Target, a fungal glutaredoxin-like protein: MKATSSLRQLALRLTLFTRANCSLCDDAKAVLERTRNTRRFEYTEIDVMVTGYDKWKALYEFDTPVVHVDQAQELKERASQGEGTTAQAKKLMHRFTEAQLRATMDEVEHNKAVIR

Starting binder: QRRSQFDSGSPEYQRMMRRKQRLLKQLRRLAKREFRENGASKRFIRDLRRFLIDELDLHPENAELFFRRTREEVQ

Folding the sequences together gives this model.
């Protein structure tokens, strides 16, 4: 018997960089919510204006929303070393569709799954 | 065509982002001085908006955020 629902590990983690009073950010959240109806992923938000996120504010204050798409296992490993998502992550910015998001998710999920 | 996607792992992208952040700081100081000393002329705002969008790849809504925050800081 598998306890798959309690031990299931999602393949992807999406990080949304956002700010308050951001119409584009609200649109991006709606895209993410609709995508989540058919694709599972770990999800977190970072408000770039919050104290402690000065690196992300410097990068993204005038580019929100930004979504990073990472392999969840890779981020888990980086978290054990005190790190997280990085500026080199695959990303979408500003305005994007569900189709664009799913394509990026497929690219990230399947790059590591291909054994050569 | 797809301004929403980037090869963010490349050294070229990283250099571009650092230049962008440096320029944004400089442009913020310039805009604050212009608003404080001369008011926000339509020509100044138009030209800077074009630069922010065309050269620094800001979305139009984020270019307007730039001006709104600059105005708030000088009032």
């Amino acid at each position: 018997m598998k306890a798959t629902s309690s031990l299931r590990q999602l393949a992807l983690r999406l990080t949304l960089f956002t700010r308050a009073n951001c119409s584009l950010c609200d649109d991006a959240k709606a895209v993410l919510e609709r995508t989540r109806n058919t694709r599972r992923f770990e999800y977190t938000e970072i408000d770039v204006m919050v104290t402690g996120y000065d690196k992300w504010k410097a990068l993204y204050e005038f580019d929100t929303p930004v979504v990073h798409v990472d392999q969840a296992q890779e981020l888990k490993e980086r978290a054990s070393q005190g790190e997280g998502t990085t500026a080199q992550a695959k990303k979408l910015m500003h305005r994007f569709t569900e189709a664009q998001l799913r394509a990026t998710m497929d690219e990230v999920e399947h790059n590591k799954a291909v054994i050569r | 065509q797809r301004r929403s996607q980037f090869d963010s792992g490349s050294p070229e992208y990283q250099r571009m982002m650092r230049r962008k952040q440096r320029l944004l700081k400089q442009l913020r100081r310039l805009a604050k001085r212009e608003f404080r000393e001369n008011g926000a002329s339509k020509r100044f705002i138009r030209d800077l908006r074009r630069f922010l969008i065309d050269e620094l790849d800001l979305h139009p809504e984020n270019a307007e955020l730039f001006f709104r925050r600059t105005r708030e800081e000088v009032q």

All structures and binding outcomes here are computer predictions rather than measurements.

## Candidate 1

What happens when the binder's third helix takes two substitutions, phenylalanine 66 to methionine and arginine 69 to tryptophan?

Result: The candidate ranks far lower than the starting binder, which remains the working design. Originally, Phe66 rests against target Phe62, while Arg69 touches target Met49 and forms a salt bridge with target Glu61. The variant has no reliable modelled pose. Losing the aromatic contact, losing the charge pair or adding tryptophan's bulk could each contribute.

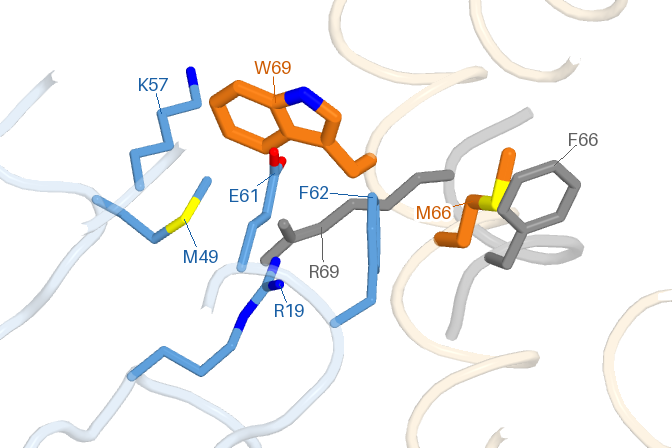
Phenylalanine 66 to methionine and arginine 69 to tryptophan near target Met49, Glu61 and Phe62, with old side chains gray, new ones orange and target residues blue. Dashes in these pictures mark polar contacts in a single prediction; the text follows the consensus of the predictions, so the two can differ.

## Candidate 2

How does the same helix respond to changing leucine 65 to proline?

Result: Predicted binding is much weaker. Proline still meets target Arg19 and Phe62, as leucine does, but binder Arg69 leaves target Met49, and new hydrogen bonds near the binder's N-terminus do not compensate. Proline lacks the backbone hydrogen a helix relies on, so local distortion is a plausible cause.

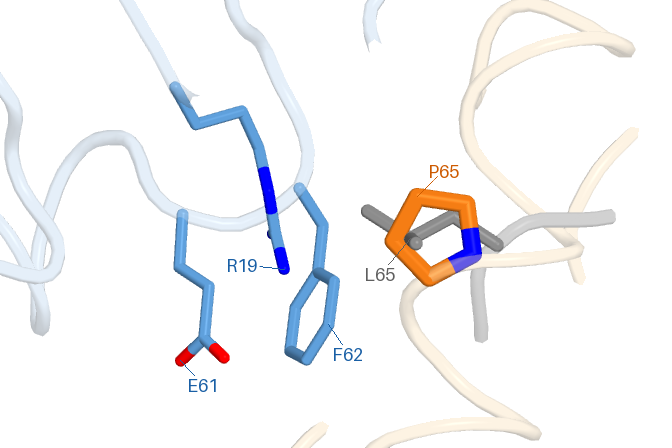
Leucine 65 to proline, with target Arg19, Glu61 and Phe62.

## Candidate 3

What comes of changing the binder's glycine 9 to valine and glutamine 14 to leucine?

Result: The pair comes out behind in the prediction. In the opening loop, Gly9 only grazes target Gln88, whereas valine sits against both Gln88 and Lys90. In the first helix, leucine gives up most of Gln14's contact with Gln88. Either reduced loop flexibility or the loss of a polar side chain might be responsible.

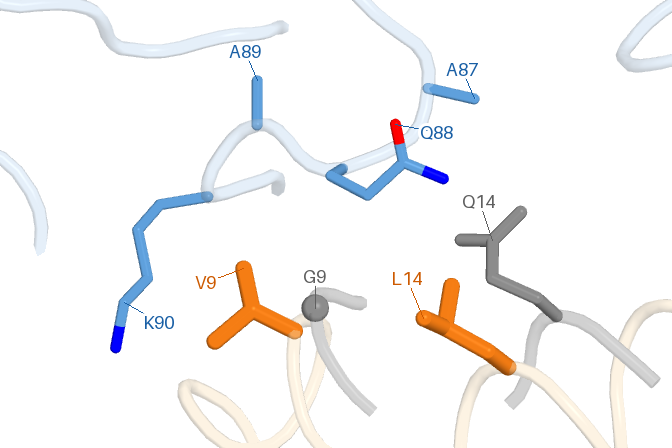
Glycine 9 to valine and glutamine 14 to leucine, beside target Ala87 through Lys90.

## Candidate 4

How does the binder fare with serine 4 to aspartate and asparagine 62 to histidine?

Result: It ranks far lower, and no dependable complex emerges. In the working design, Ser4 in the opening loop makes a backbone hydrogen bond with target Met93. Asn62, in the third helix, hydrogen bonds to the backbone of target Phe62 and Thr64. Histidine's larger ring may not fit that arrangement, though the aspartate could also matter.

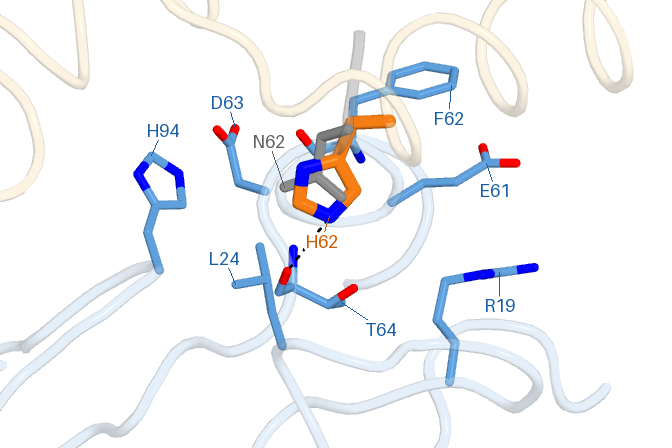
Asparagine 62 to histidine, with target residues including Phe62, Asp63 and Thr64.

## Candidate 5

What does a single loop substitution, glycine 9 to histidine, do?

Result: The binder is predicted to bind much more weakly. Histidine reaches target Lys90 and Val114, where glycine merely brushes Gln88, so more contact brings no benefit. Together with candidate 3, this suggests that the loop depends on glycine's small size or backbone freedom.

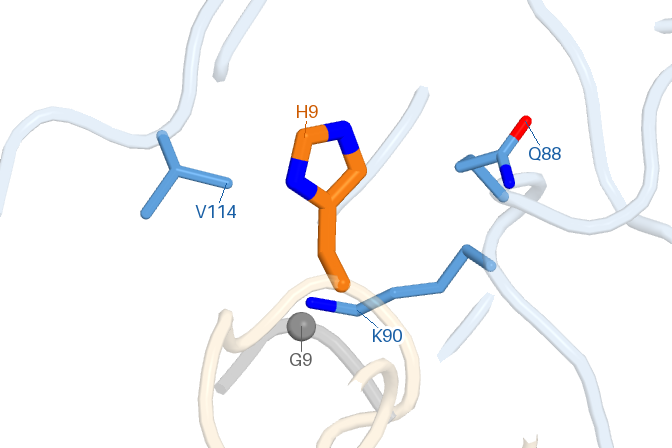
Glycine 9 to histidine near target Gln88, Lys90 and Val114, with the old binder laid onto the new pose.

## Candidate 6

What follows from changing leucine 58 to isoleucine, in the loop before the binder's third helix?

Result: The candidate ranks lower. Leu58 lies against target Phe62, but isoleucine makes only glancing contact with Phe62 and Asp63. The side chains are equally large and both hydrophobic, so the likely difference is shape: isoleucine branches closer to the backbone and covers the ring less well.

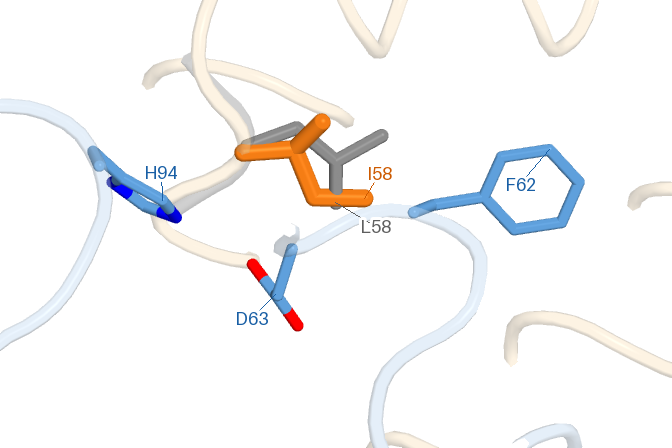
Leucine 58 to isoleucine, with target Phe62, Asp63 and His94.

## Candidate 7

At the same position, what about leucine 58 to lysine?

Result: Predicted binding is far weaker, and the binder cannot be placed with confidence. Lysine might in principle pair with nearby target Asp63, but it replaces the branched, nonpolar surface that meets target Phe62. A flexible, charged chain is probably a poor substitute there.

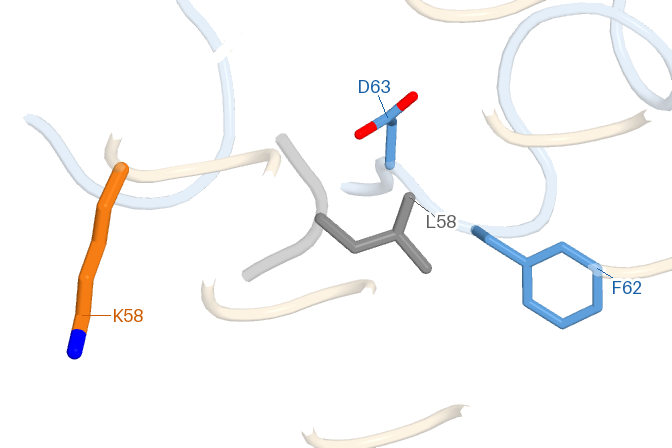
Leucine 58 to lysine near target Phe62 and Asp63, with the variant laid onto the earlier design's pose.

## Candidate 8

What is the effect of arginine 69 to phenylalanine in the third helix?

Result: The ranking is essentially unchanged, and the working design keeps arginine. Phenylalanine gives up the salt bridge to target Glu61 but also removes a positive charge near target Arg19. It lies against target Met49, Glu61 and Phe62, and binder Leu24 now reaches that Phe62 too. These effects may cancel, so losing the salt bridge seems insufficient to explain candidate 1.

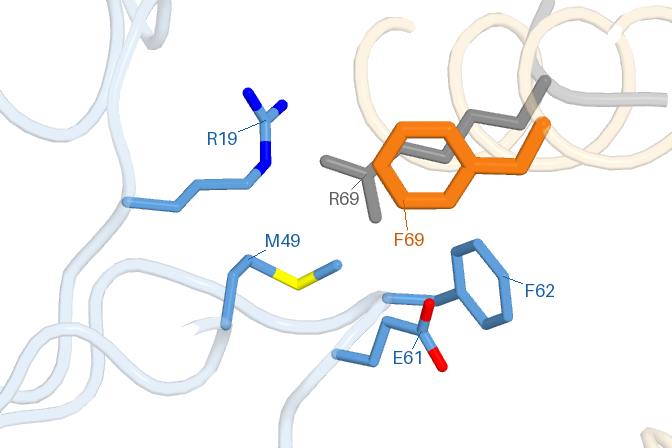
Arginine 69 to phenylalanine, among target Arg19, Met49, Glu61 and Phe62.

## Candidate 9

How do serine 8 to glutamine and phenylalanine 66 to threonine work together?

Result: They leave the binder far behind in the prediction, without a trustworthy pose. Ser8 in the opening loop normally touches target Gln88 and hydrogen bonds to the backbone of Ala89, a spacing glutamine may be too long for. Threonine removes the ring that meets target Phe62. Either change could be responsible.

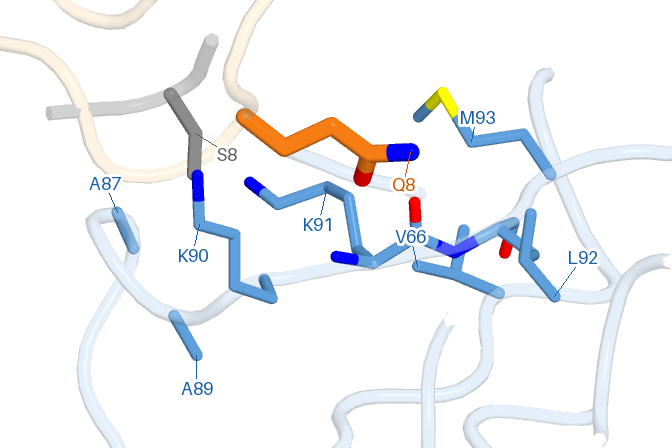
Serine 8 to glutamine near target Ala87, Ala89 and Lys91, with the variant laid onto the earlier design's pose.

## Candidate 10

What happens in the first helix with glutamine 21 to glutamate and arginine 28 to leucine?

Result: This candidate ranks higher and becomes the working design, carrying both substitutions forward. Gln21 touches target Leu59 and hydrogen bonds to its backbone, whereas glutamate settles against target Ala58. Arg28 lies on target Phe62, but leucine has no persistent target contact.

Elsewhere, binder Arg68 moves away from the like charge of target Arg19, while binder Arg69 leaves target Met49 and approaches another like charge, target Lys57. Lowering the binder's positive charge may help, but these mixed changes do not clearly explain the gain, and neither substitution can be credited alone.

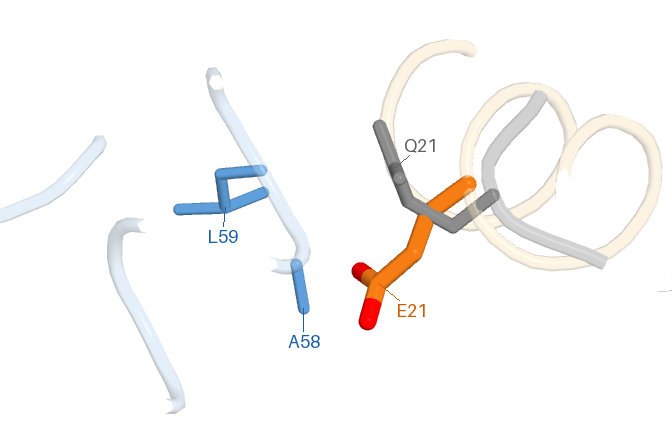
Glutamine 21 to glutamate, beside target Ala58 and Leu59.

## Candidate 11

What do glutamate 21 to aspartate and aspartate 57 to valine do to this working design?

Result: Predicted binding becomes much weaker. The shorter Asp21 hardly reaches target Ala58, while loop position 57 only skims target Asp63 and His94 with either side chain. Binder Ser4 and Gln5 gain contacts, but Gln14 loses its hold on target Ala87 and Gln88. Shorter reach or an altered loop might shift the binder.

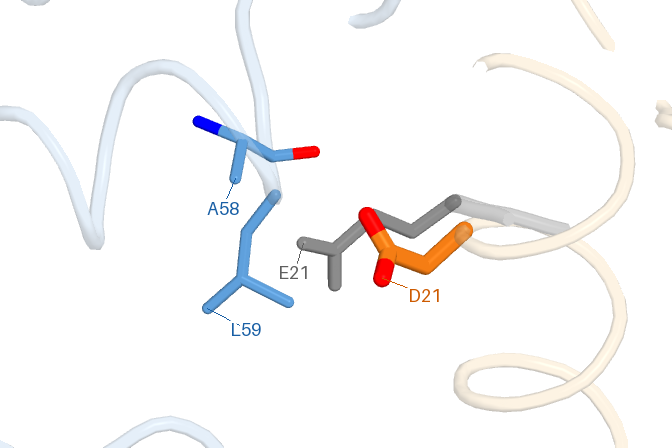
Glutamate 21 to aspartate, beside target Ala58 and Leu59.

## Candidate 12

What does leucine 65 to tyrosine do in the third helix?

Result: The candidate is predicted to bind more tightly, and Tyr65 joins the working design. Leucine here contacts only target Arg19. Tyrosine keeps that contact, extends to target Glu61 and Phe62, and hydrogen bonds to that glutamate. The binder's own Glu61 also gains a hydrogen bond to target Ser23, although binder Arg68 again nears target Arg19. A broad ring with a polar tip seems to suit this mixed aromatic and charged surface.

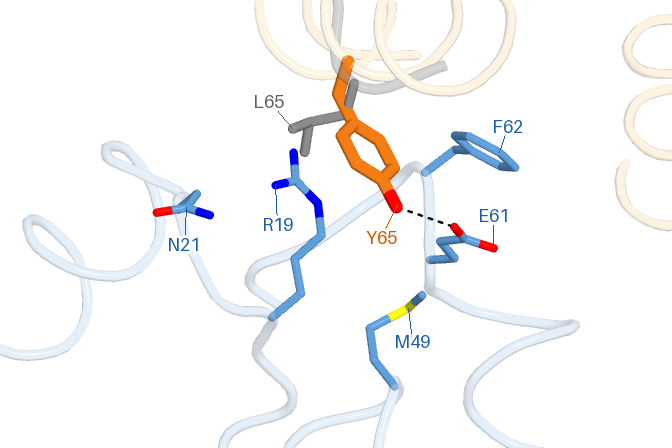
Leucine 65 to tyrosine, with target residues including Arg19, Glu61 and Phe62.

## Candidate 13

Back in the loop, how does leucine 58 to phenylalanine compare?

Result: It ranks far lower. The new ring still contacts target Phe62, and binder Asp7 gains a salt bridge with target Lys90, while binder Gln14 loses some contact with target Ala87. These shifts hardly account for so large a drop. With isoleucine and lysine also behind, the position appears to need leucine's particular shape.

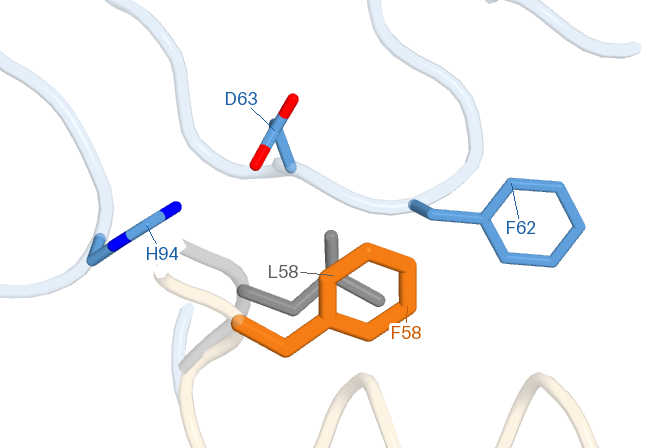
Leucine 58 to phenylalanine, with target Phe62, Asp63 and His94.

## Candidate 14

What is the outcome of glutamine 14 to glutamate with tyrosine 65 to methionine?

Result: The pair falls far behind in the prediction. Glu14 still hydrogen bonds to target Gln88 but loses Gln14's bond to the backbone of Ala87, plausibly because glutamate has no amide hydrogen to donate. Met65 touches target Arg19, Cys22 and Phe62 but abandons Glu61. A new salt bridge from binder Asp7 to target Lys90 does not offset these changes.

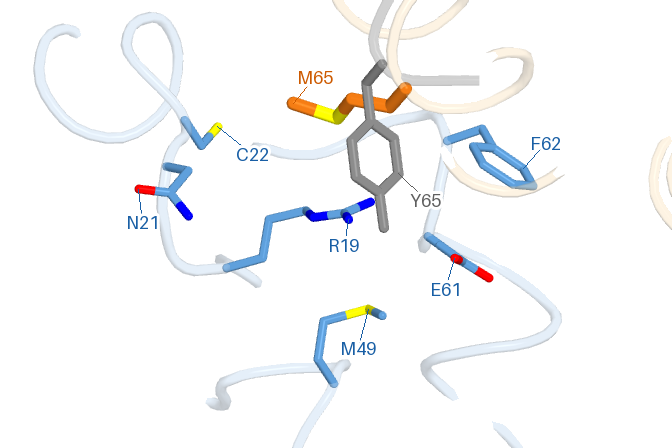
Tyrosine 65 to methionine, with target residues including Arg19, Cys22, Glu61 and Phe62.

## Candidate 15

What happens near the binder's N-terminus with glutamine 5 to phenylalanine?

Result: Predicted binding stays about the same, and the substitution is not kept. By now Gln5 only brushes the target strand of Lys91, Leu92 and Met93, and phenylalanine finds no lasting partner. This position seems to contribute little in the working design.

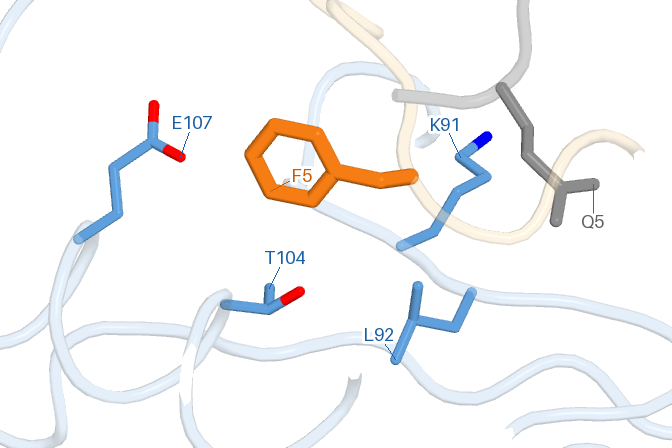
Glutamine 5 to phenylalanine near target Lys91, Leu92, Thr104 and Glu107, with the old binder laid onto the new pose.

## Candidate 16

How does the third helix take asparagine 62 to aspartate?

Result: The candidate ranks far lower and yields no convincing pose. Binder Asn62 hydrogen bonds to target Arg19 and to the backbone of target Phe62 and Thr64, while touching Asp63. Aspartate is nearly the same shape, but it cannot donate side-chain hydrogen bonds and brings negative charge beside Asp63. Taken with candidate 4, this suggests a need for a small, neutral amide.

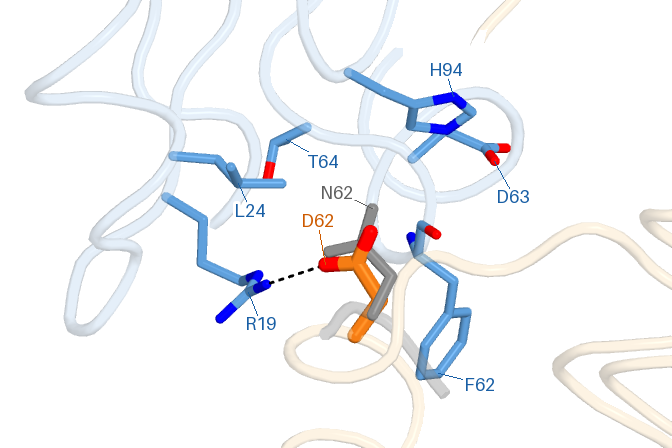
Asparagine 62 to aspartate, with target residues including Arg19, Phe62, Asp63 and Thr64.

## Candidate 17

What comes of combining glutamate 21 to alanine with leucine 58 to lysine?

Result: Predicted binding is much weaker, with no reliable placement of the binder. The substitutions remove the side chains that meet target Ala58 and Phe62, respectively. Lys58 alone has a similar effect in candidate 7, so it may be sufficient here, leaving alanine's effect unknown.

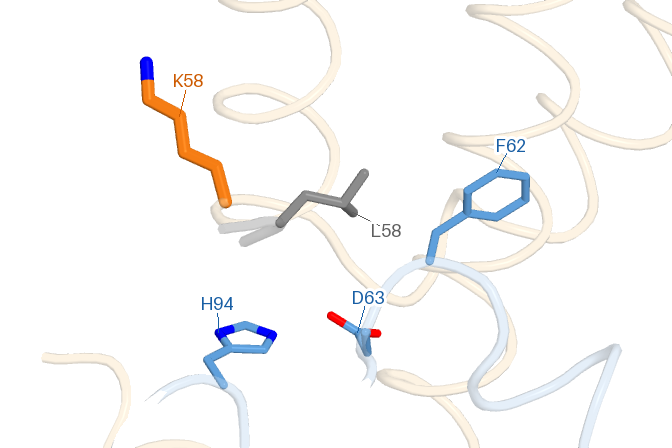
Leucine 58 to lysine near target Phe62, Asp63 and His94, with the variant laid onto the earlier design's pose.

## Candidate 18

How does the binder respond to glutamine 5 to aspartate and arginine 69 to lysine?

Result: It comes out roughly level, and neither substitution is carried forward. Asp5 has no stable target contact, where glutamine has only a faint one. Lysine preserves arginine's salt bridge with target Glu61 and its closeness to target Lys57, and also touches target Phe62. The largely conserved chemistry fits the unchanged ranking.

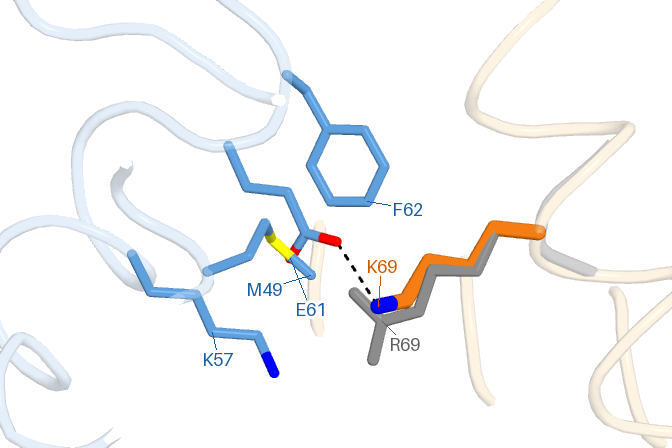
Arginine 69 to lysine, among target Met49, Lys57, Glu61 and Phe62.

## Candidate 19

What does tyrosine 65 to methionine do on its own?

Result: The binder is predicted to bind more weakly, so tyrosine stays. Methionine keeps target Arg19 and Phe62 and adds Cys22, but loses both the packing and the hydrogen bond with target Glu61, which probably explains the decline. The drop is smaller than in candidate 14, suggesting that Glu14 carries its own cost there.

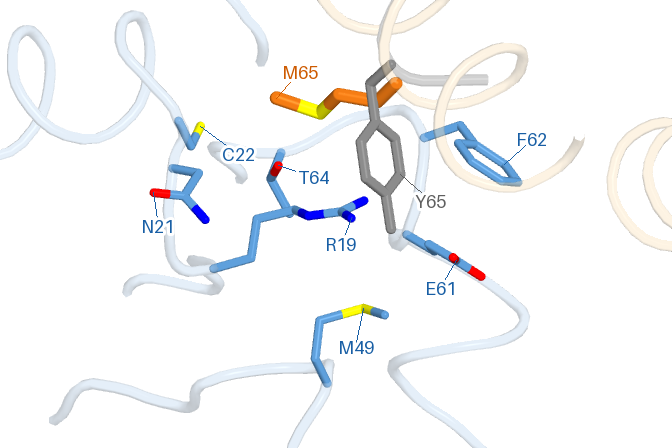
Tyrosine 65 to methionine, with target residues including Arg19, Cys22, Glu61 and Phe62.

## The final design

The best design overall is candidate 12, which ranks far higher than the starting binder and has a confidently modelled interface. It carries glutamine 21 to glutamate, arginine 28 to leucine and leucine 65 to tyrosine.

Final binder: QRRSQFDSGSPEYQRMMRRKERLLKQLLRLAKREFRENGASKRFIRDLRRFLIDELDLHPENAEYFFRRTREEVQ

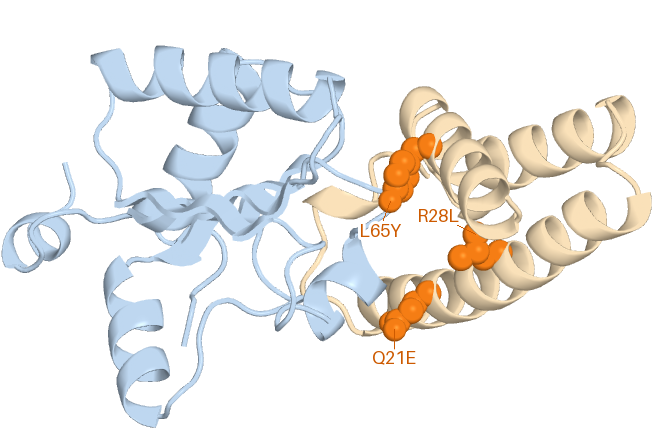
The whole final complex, with the target pale blue, the binder pale orange and side chains that differ from the start as orange spheres.

## What this target wants

The predictions favor a binder that surrounds target Phe62 with nonpolar and aromatic side chains, here binder Leu24, Leu58, Tyr65 and Phe66. Position 58 prefers leucine to isoleucine, phenylalanine or lysine. Position 65 does best with tyrosine, which also hydrogen bonds to target Glu61. Keeping Phe66 looks prudent, though it is only ever replaced alongside another substitution.

Polar contacts complete the modelled interface. The neutral amide of binder Asn62 meets target Arg19 and the backbone around target Phe62, while binder Lys20 pairs with target Asp63. Binder Ser8 and Gln14 hydrogen bond to the target loop from Ala87 to Ala89. Glu21 and Leu28 are favored as a pair, and positions 5 and 69 tolerate some variety.

The predictions argue against proline at binder position 65, a negative charge at 62, added bulk at Gly9 and any of the tested replacements for Leu58.